Client: The target is a DUF4440 domain-containing protein.

Its sequence: MGESGQDETAEPAPDRGTPDADHARLTAIVDDWAAAIAANDAARIADFMADEWVIVSESGITDREVFLDYVRSGDLTHSAMEAVTPPRVRVHGETALVTARITNTAHYGGQRFDADEWTTDVFVRRDGRWRCVLSHITPAAPPAGS

The starting minibinder: SLKARIKMMKKEFKEAVANGDKEEIEKLAKMVLELAEENKDSDDEEIQELMREILKAILDYIRR

Consultant: Every structure and outcome here is a computer prediction, with nothing measured in a lab.

Client: What do the binder swaps M51W, R52I and R63Y do?

Consultant: The modelled interface deteriorates sharply. In the starting binder, R52 hydrogen-bonds to target Q111 and the backbone of R112, while R63 forms a salt bridge with target E117. The mutant cannot be placed reliably, perhaps because both arginines are gone, so the start remains the running best.

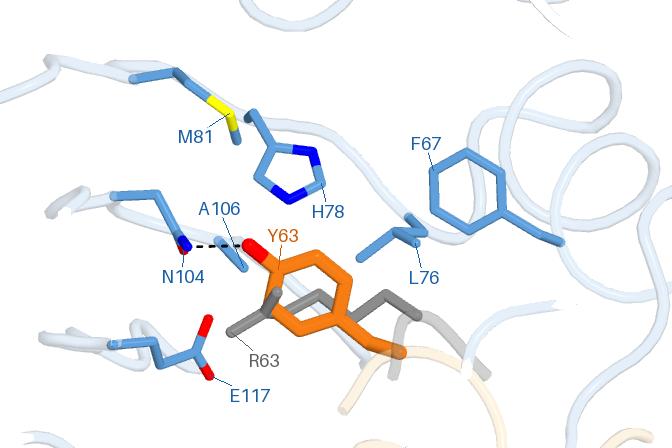
Binder swap R63Y, with the old side chain gray, the new one orange, and target residues including H78, N104 and E117 blue. Here and below, any dashes link polar atoms that lie close in one sampled model; the description keeps to bonds found in a majority of the models.

Client: How about Q48I with L59E?

Consultant: This mutant comes out far behind in the prediction and has no dependable binding position. Binder Q48 only grazes target Q111, but L59 rests against target A106, Y108 and F113. A charged glutamate probably suits that hydrophobic patch poorly.

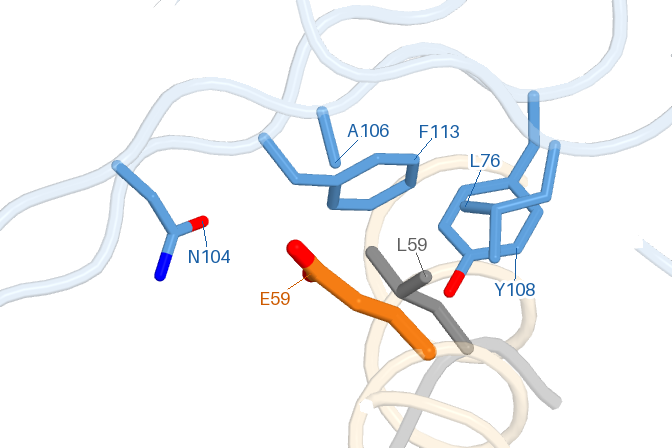
L59E beside target A106, Y108 and F113.

Client: And Q48N, L55F and L59P?

Consultant: It is predicted to bind much more weakly, with no clear docking. Both leucines sit in the binder's third helix and normally cover target Y108 and F113. Proline lacks the backbone hydrogen a helix needs, so it may distort that face.

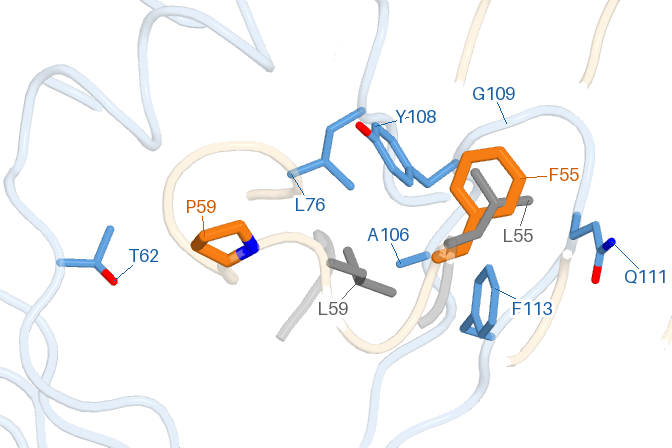
L55F and L59P, overlaid on the earlier design's pose, near target Y108, Q111 and F113.

Client: What comes of A29L, D60P and Y61F?

Consultant: The modelled interface deteriorates badly, leaving the placement uncertain. Removing binder D60 might ease repulsion from target E58. However, proline there could disturb neighbouring Y61, whose backbone hydrogen-bonds to target T62.

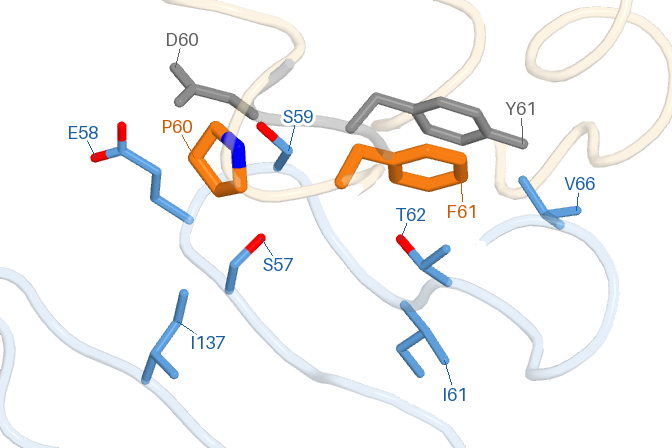
Y61F and D60P near target E58, T62 and V66.

Client: What about I62F, R63A and R64V, at the binder's tip?

Consultant: They come out behind in the prediction. Binder F62 trades target L76 for V66, A63 meets target I55, and V64 reaches target F67 and H78. These nonpolar contacts may not repay the lost salt bridge to target E117.

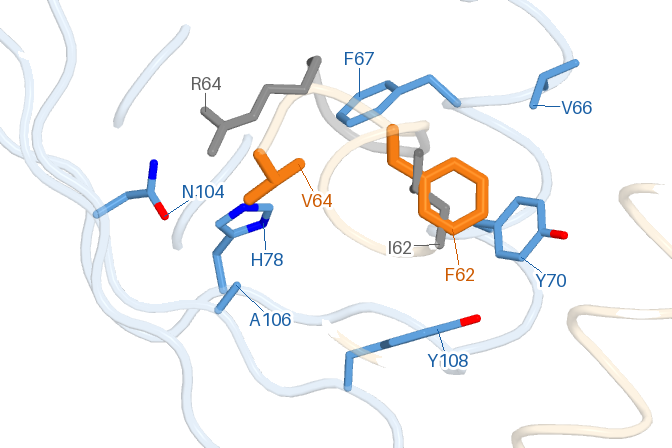
R64V and I62F near target F67, Y70 and H78, with the old binder overlaid on the new pose.

Client: Suppose R52N is paired with L55F.

Consultant: The pair is predicted to bind far more weakly, and no trustworthy arrangement emerges. Binder R52 and L55 both lie against target Q111 and F113. Asparagine may be too short for arginine's hydrogen bonds, while phenylalanine changes the shape beside it.

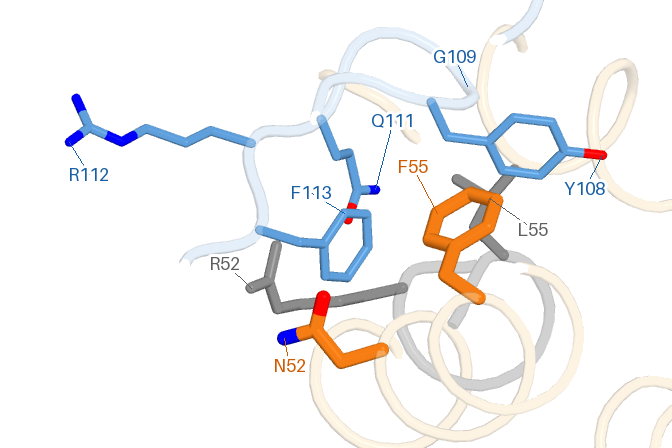
L55F and R52N by target Q111, R112 and F113.

Client: How do Q48I, R52K and I58L fare?

Consultant: They come out far behind in the prediction, without a settled position. Lysine keeps binder R52's charge but lacks its branched array of hydrogen-bond donors, and leucine reshapes a side chain that meets target Y108. Either could matter, though neither is isolated.

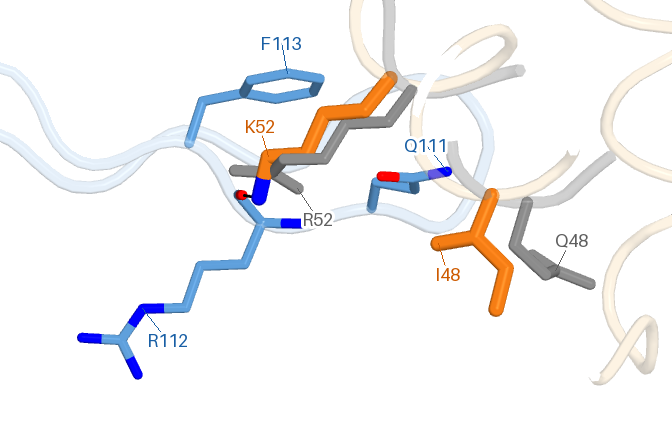
R52K and Q48I alongside target Q111, R112 and F113.

Client: What happens with A36V, L55V and I62M?

Consultant: The modelled interface deteriorates greatly, and its geometry becomes unclear. Binder A36 and L55 both sit against target G109. Valine could crowd the first site while underfilling the second, and it favors helices less than either original residue.

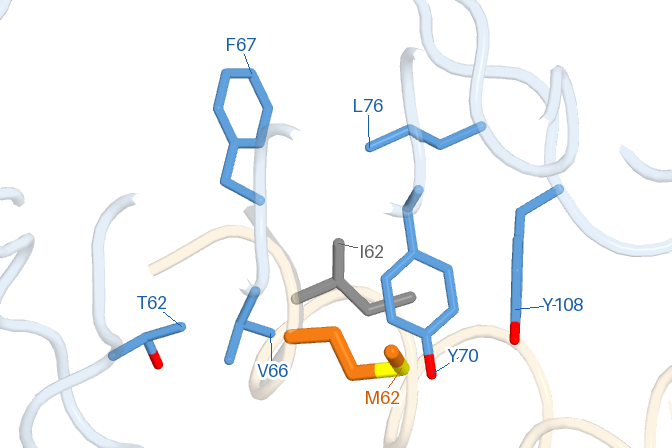
I62M, overlaid on the earlier design's pose, among target Y70, L76 and Y108.

Client: And L55I with R64E?

Consultant: This mutant is predicted to bind much more weakly. The binder's new isoleucine keeps leucine's partners, but E64 brings negative charge close to target E117. Repulsion is a plausible cause, even though binder D60 no longer sits near target E58.

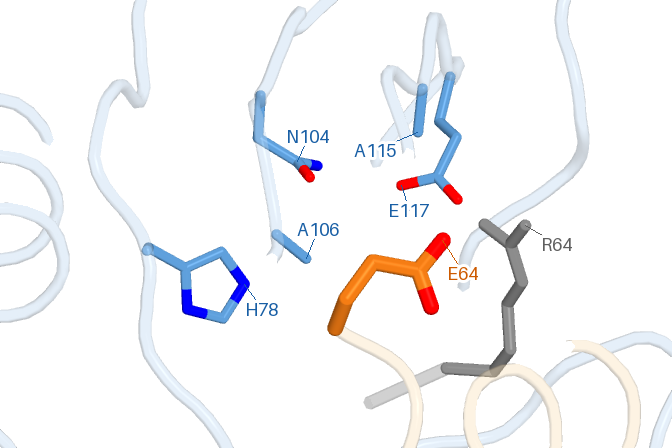
R64E near target H78 and E117, with the old binder overlaid on the new pose.

Client: What do V17S, I62M and R63L give?

Consultant: A mutant that comes out far behind in the prediction, with no reliable fit. Leucine cannot replace binder R63's salt bridge, and flexible methionine may sit less snugly than I62 against target Y70, L76 and Y108. The start is still the running best.

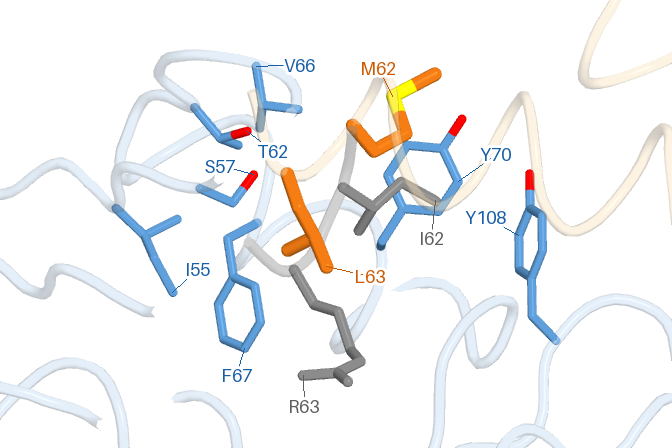
R63L and I62M near target I55, V66, Y70 and Y108.

Client: How about E46T and R64W?

Consultant: The modelled interface improves. Binder R64 only brushes target I55, whereas W64 nestles among target W33, I37, W53, I55, F67, M81 and S135, with a backbone hydrogen bond to H78. Filling this mostly hydrophobic pocket with a large ring probably explains the gain, since binder position 46 has no lasting target contact either way. Both swaps enter the running best.

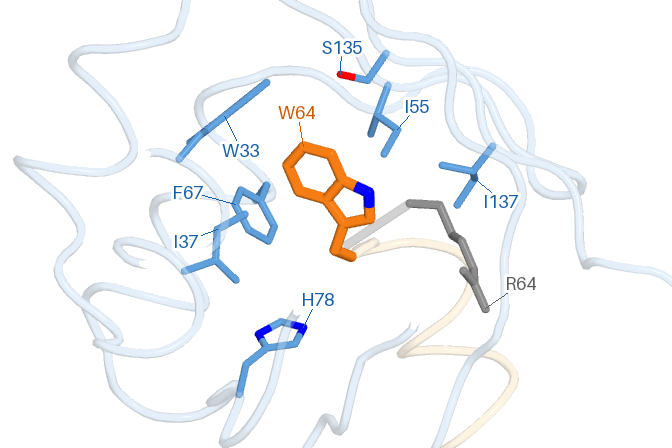
R64W among target W33, I37, F67 and H78, with the old binder overlaid on the new pose.

Client: From there, what do Y61N and I62L do?

Consultant: The mutant is predicted to bind far more weakly. Binder N61 loses tyrosine's contact with target V66 and the backbone bond to T62. Binder L62 keeps target Y70 but lets go of F67 and Y108, so the helix end seems less well seated.

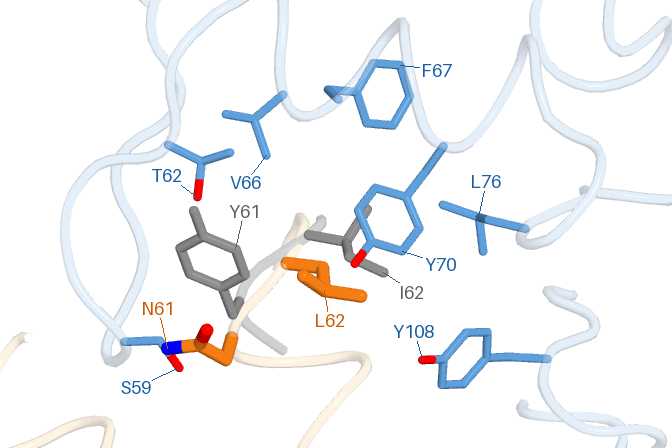
I62L and Y61N beside target T62, V66, Y70 and Y108.

Client: And R52P, L55F and L59I?

Consultant: They come out far behind in the prediction. Binder F55 and I59 still cover the aromatic patch, but P52 loses the hydrogen bonds to target Q111 and R112 and may bend the helix. Further along, binder R63 slips off target I55 and I137.

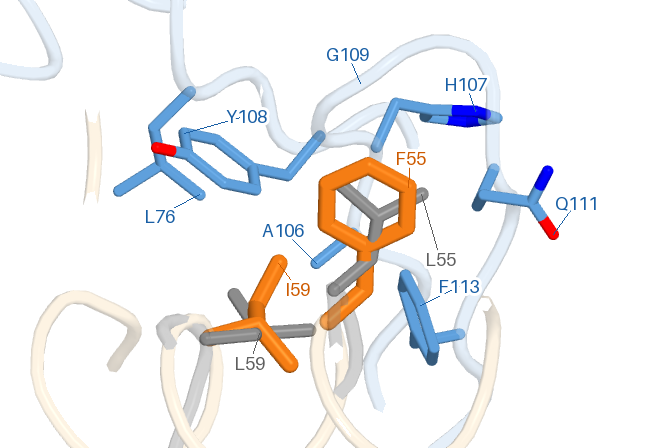
L55F and L59I next to target A106, Y108 and F113.

Client: What about L33Q with L55F?

Consultant: The modelled interface deteriorates. In the binder's second helix, L33 leans on target D75 and Y108, which the more polar glutamine hardly reaches. Binder F55 also drops target Q111, so either swap could be responsible.

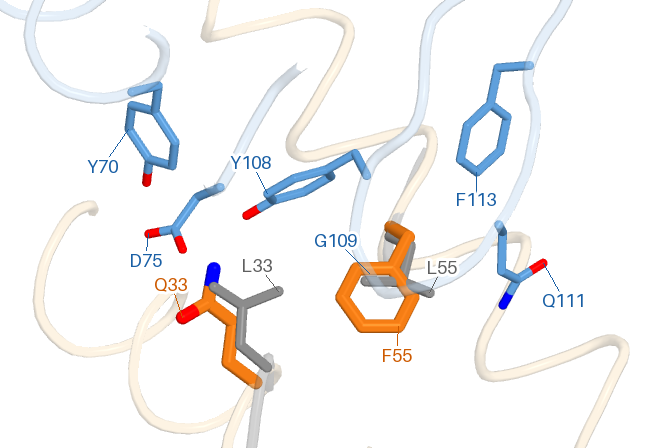
L55F and L33Q near target D75, Y108 and Q111.

Client: Where do L33D, L55H and K56R land?

Consultant: Far behind in the prediction. Binder H55 gains a hydrogen bond to target Q111, but R52 loses its own, and R56 simply preserves the contact with target F113. Binder D33 gives up most of leucine's packing, which suggests polar residues serve poorly around target Y108.

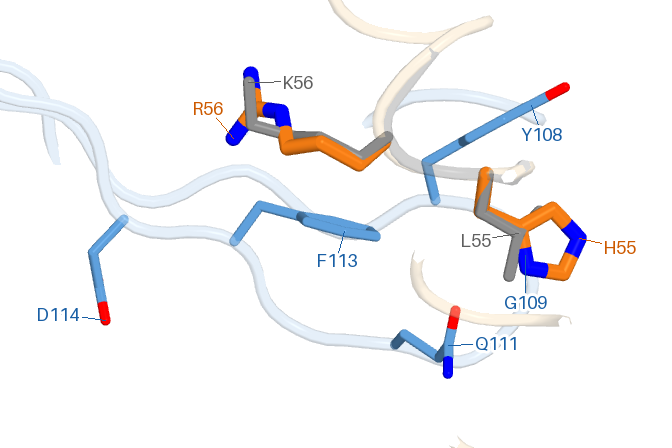
L55H and K56R by target Y108, Q111 and F113.

Client: What is the effect of K10I, Q48K and W64Y?

Consultant: This mutant is predicted to bind much more weakly. Binder Y64 stays in the pocket and adds a hydrogen bond to target D121, but loses target W33, W53 and M81. Binder positions 10 and 48 make little or no contact, so the smaller, more polar ring is the likeliest cause.

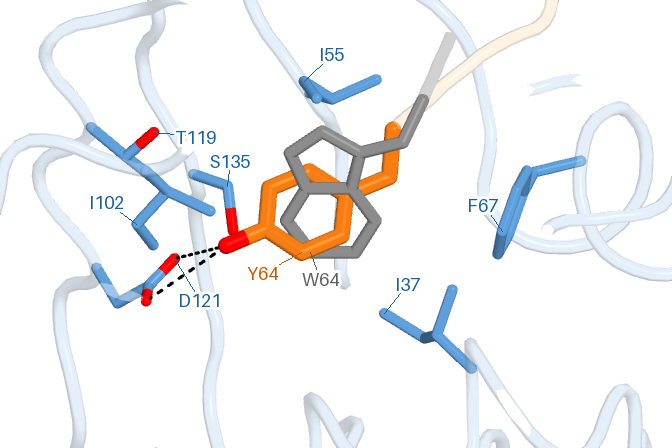
W64Y among target I37, F67, T119 and D121.

Client: How do K30Q, V32A and L59V compare?

Consultant: They come out ahead in the prediction, and all three join the running best. Binder Q30 hydrogen-bonds to target D75, where lysine has no steady partner. Binder V59 keeps target F113 and exchanges A106 for Y108. Although binder A32 stays off the target, nearby A29 now meets target Y70 and forms a backbone hydrogen bond to Y108. The second helix may be settling closer, but no single swap can take the credit.

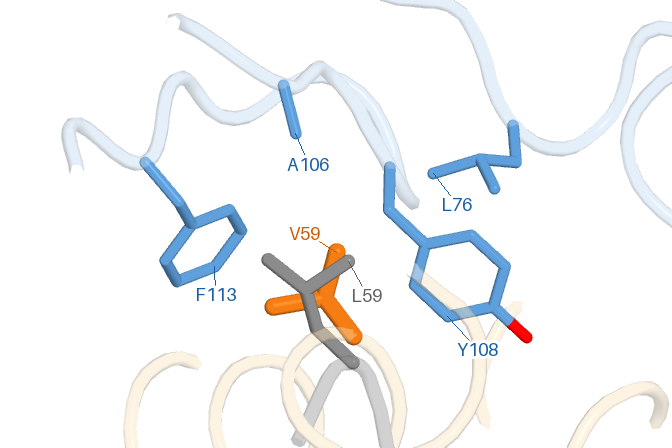
L59V beside target L76, A106, Y108 and F113.

Client: What about K22E and Y61E?

Consultant: The modelled interface deteriorates steeply. Reversing binder K22's charge turns a salt bridge with target D63 into likely repulsion. Binder E61 still hydrogen-bonds to target T62, but the bonds from binder Q30 to target D75 and from binder D60 to target S59 disappear.

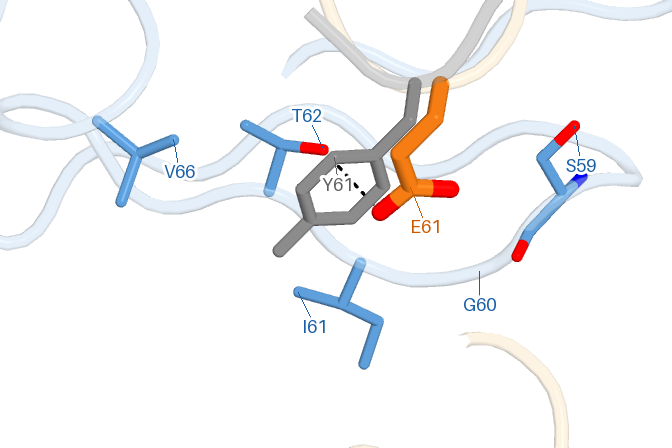
Y61E near target S59, T62 and V66.

Client: And R52M, I58Y and I62L?

Consultant: That combination is predicted to bind far more weakly. Binder M52 still lies against target Q111 and F113 but cannot supply arginine's hydrogen bonds. Binder Y58 keeps target Y108, while L62 loses target L76 and W64 loses target W53. New contacts from binder K22 and E26 apparently do not compensate.

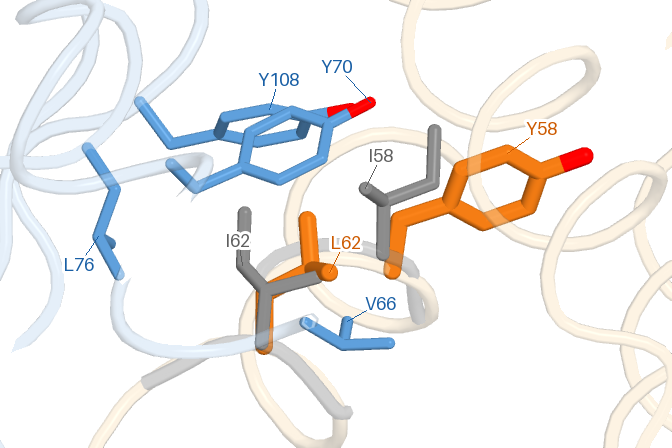
I62L and I58Y alongside target Y70, L76 and Y108.

Client: Which design is best overall?

Consultant: The one carrying K30Q, V32A, E46T, L59V and R64W, which comes out far ahead of the start in the prediction and has a confidently modelled interface.

Its sequence: SLKARIKMMKKEFKEAVANGDKEEIEKLAQMALELAEENKDSDDETIQELMREILKAIVDYIRW

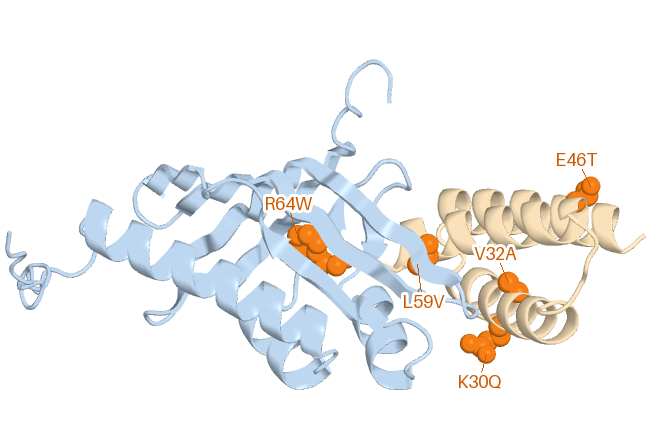
The final complex, with the target pale blue, the binder pale orange and side chains that differ from the start as orange spheres.

Client: So what does this target want from a binder?

Consultant: The predictions favor tryptophan at binder position 64, filling the pocket lined by target W33, W53, F67 and M81. They also favor aliphatic side chains around target Y108 and F113, supplied by binder L33, L55, I58, V59 and I62, with small A29 and A36 alongside.

Polar contacts surround that core. Binder K22 pairs with target D63, binder Q30 with target D75, and binder R52 with target Q111 and R112. Binder Y61 lies along target S59 and T62, and in the final design binder R63 hydrogen-bonds to target N104 and the backbone of F113.

The predictions argue against proline in the third helix, acidic residues facing target D63 or E117, and polar replacements in the hydrophobic core. Every mutant altering binder R52, L55 or I62 also falls behind, even with similar side chains. Because the swaps always come in groups, each single-position preference remains an inference.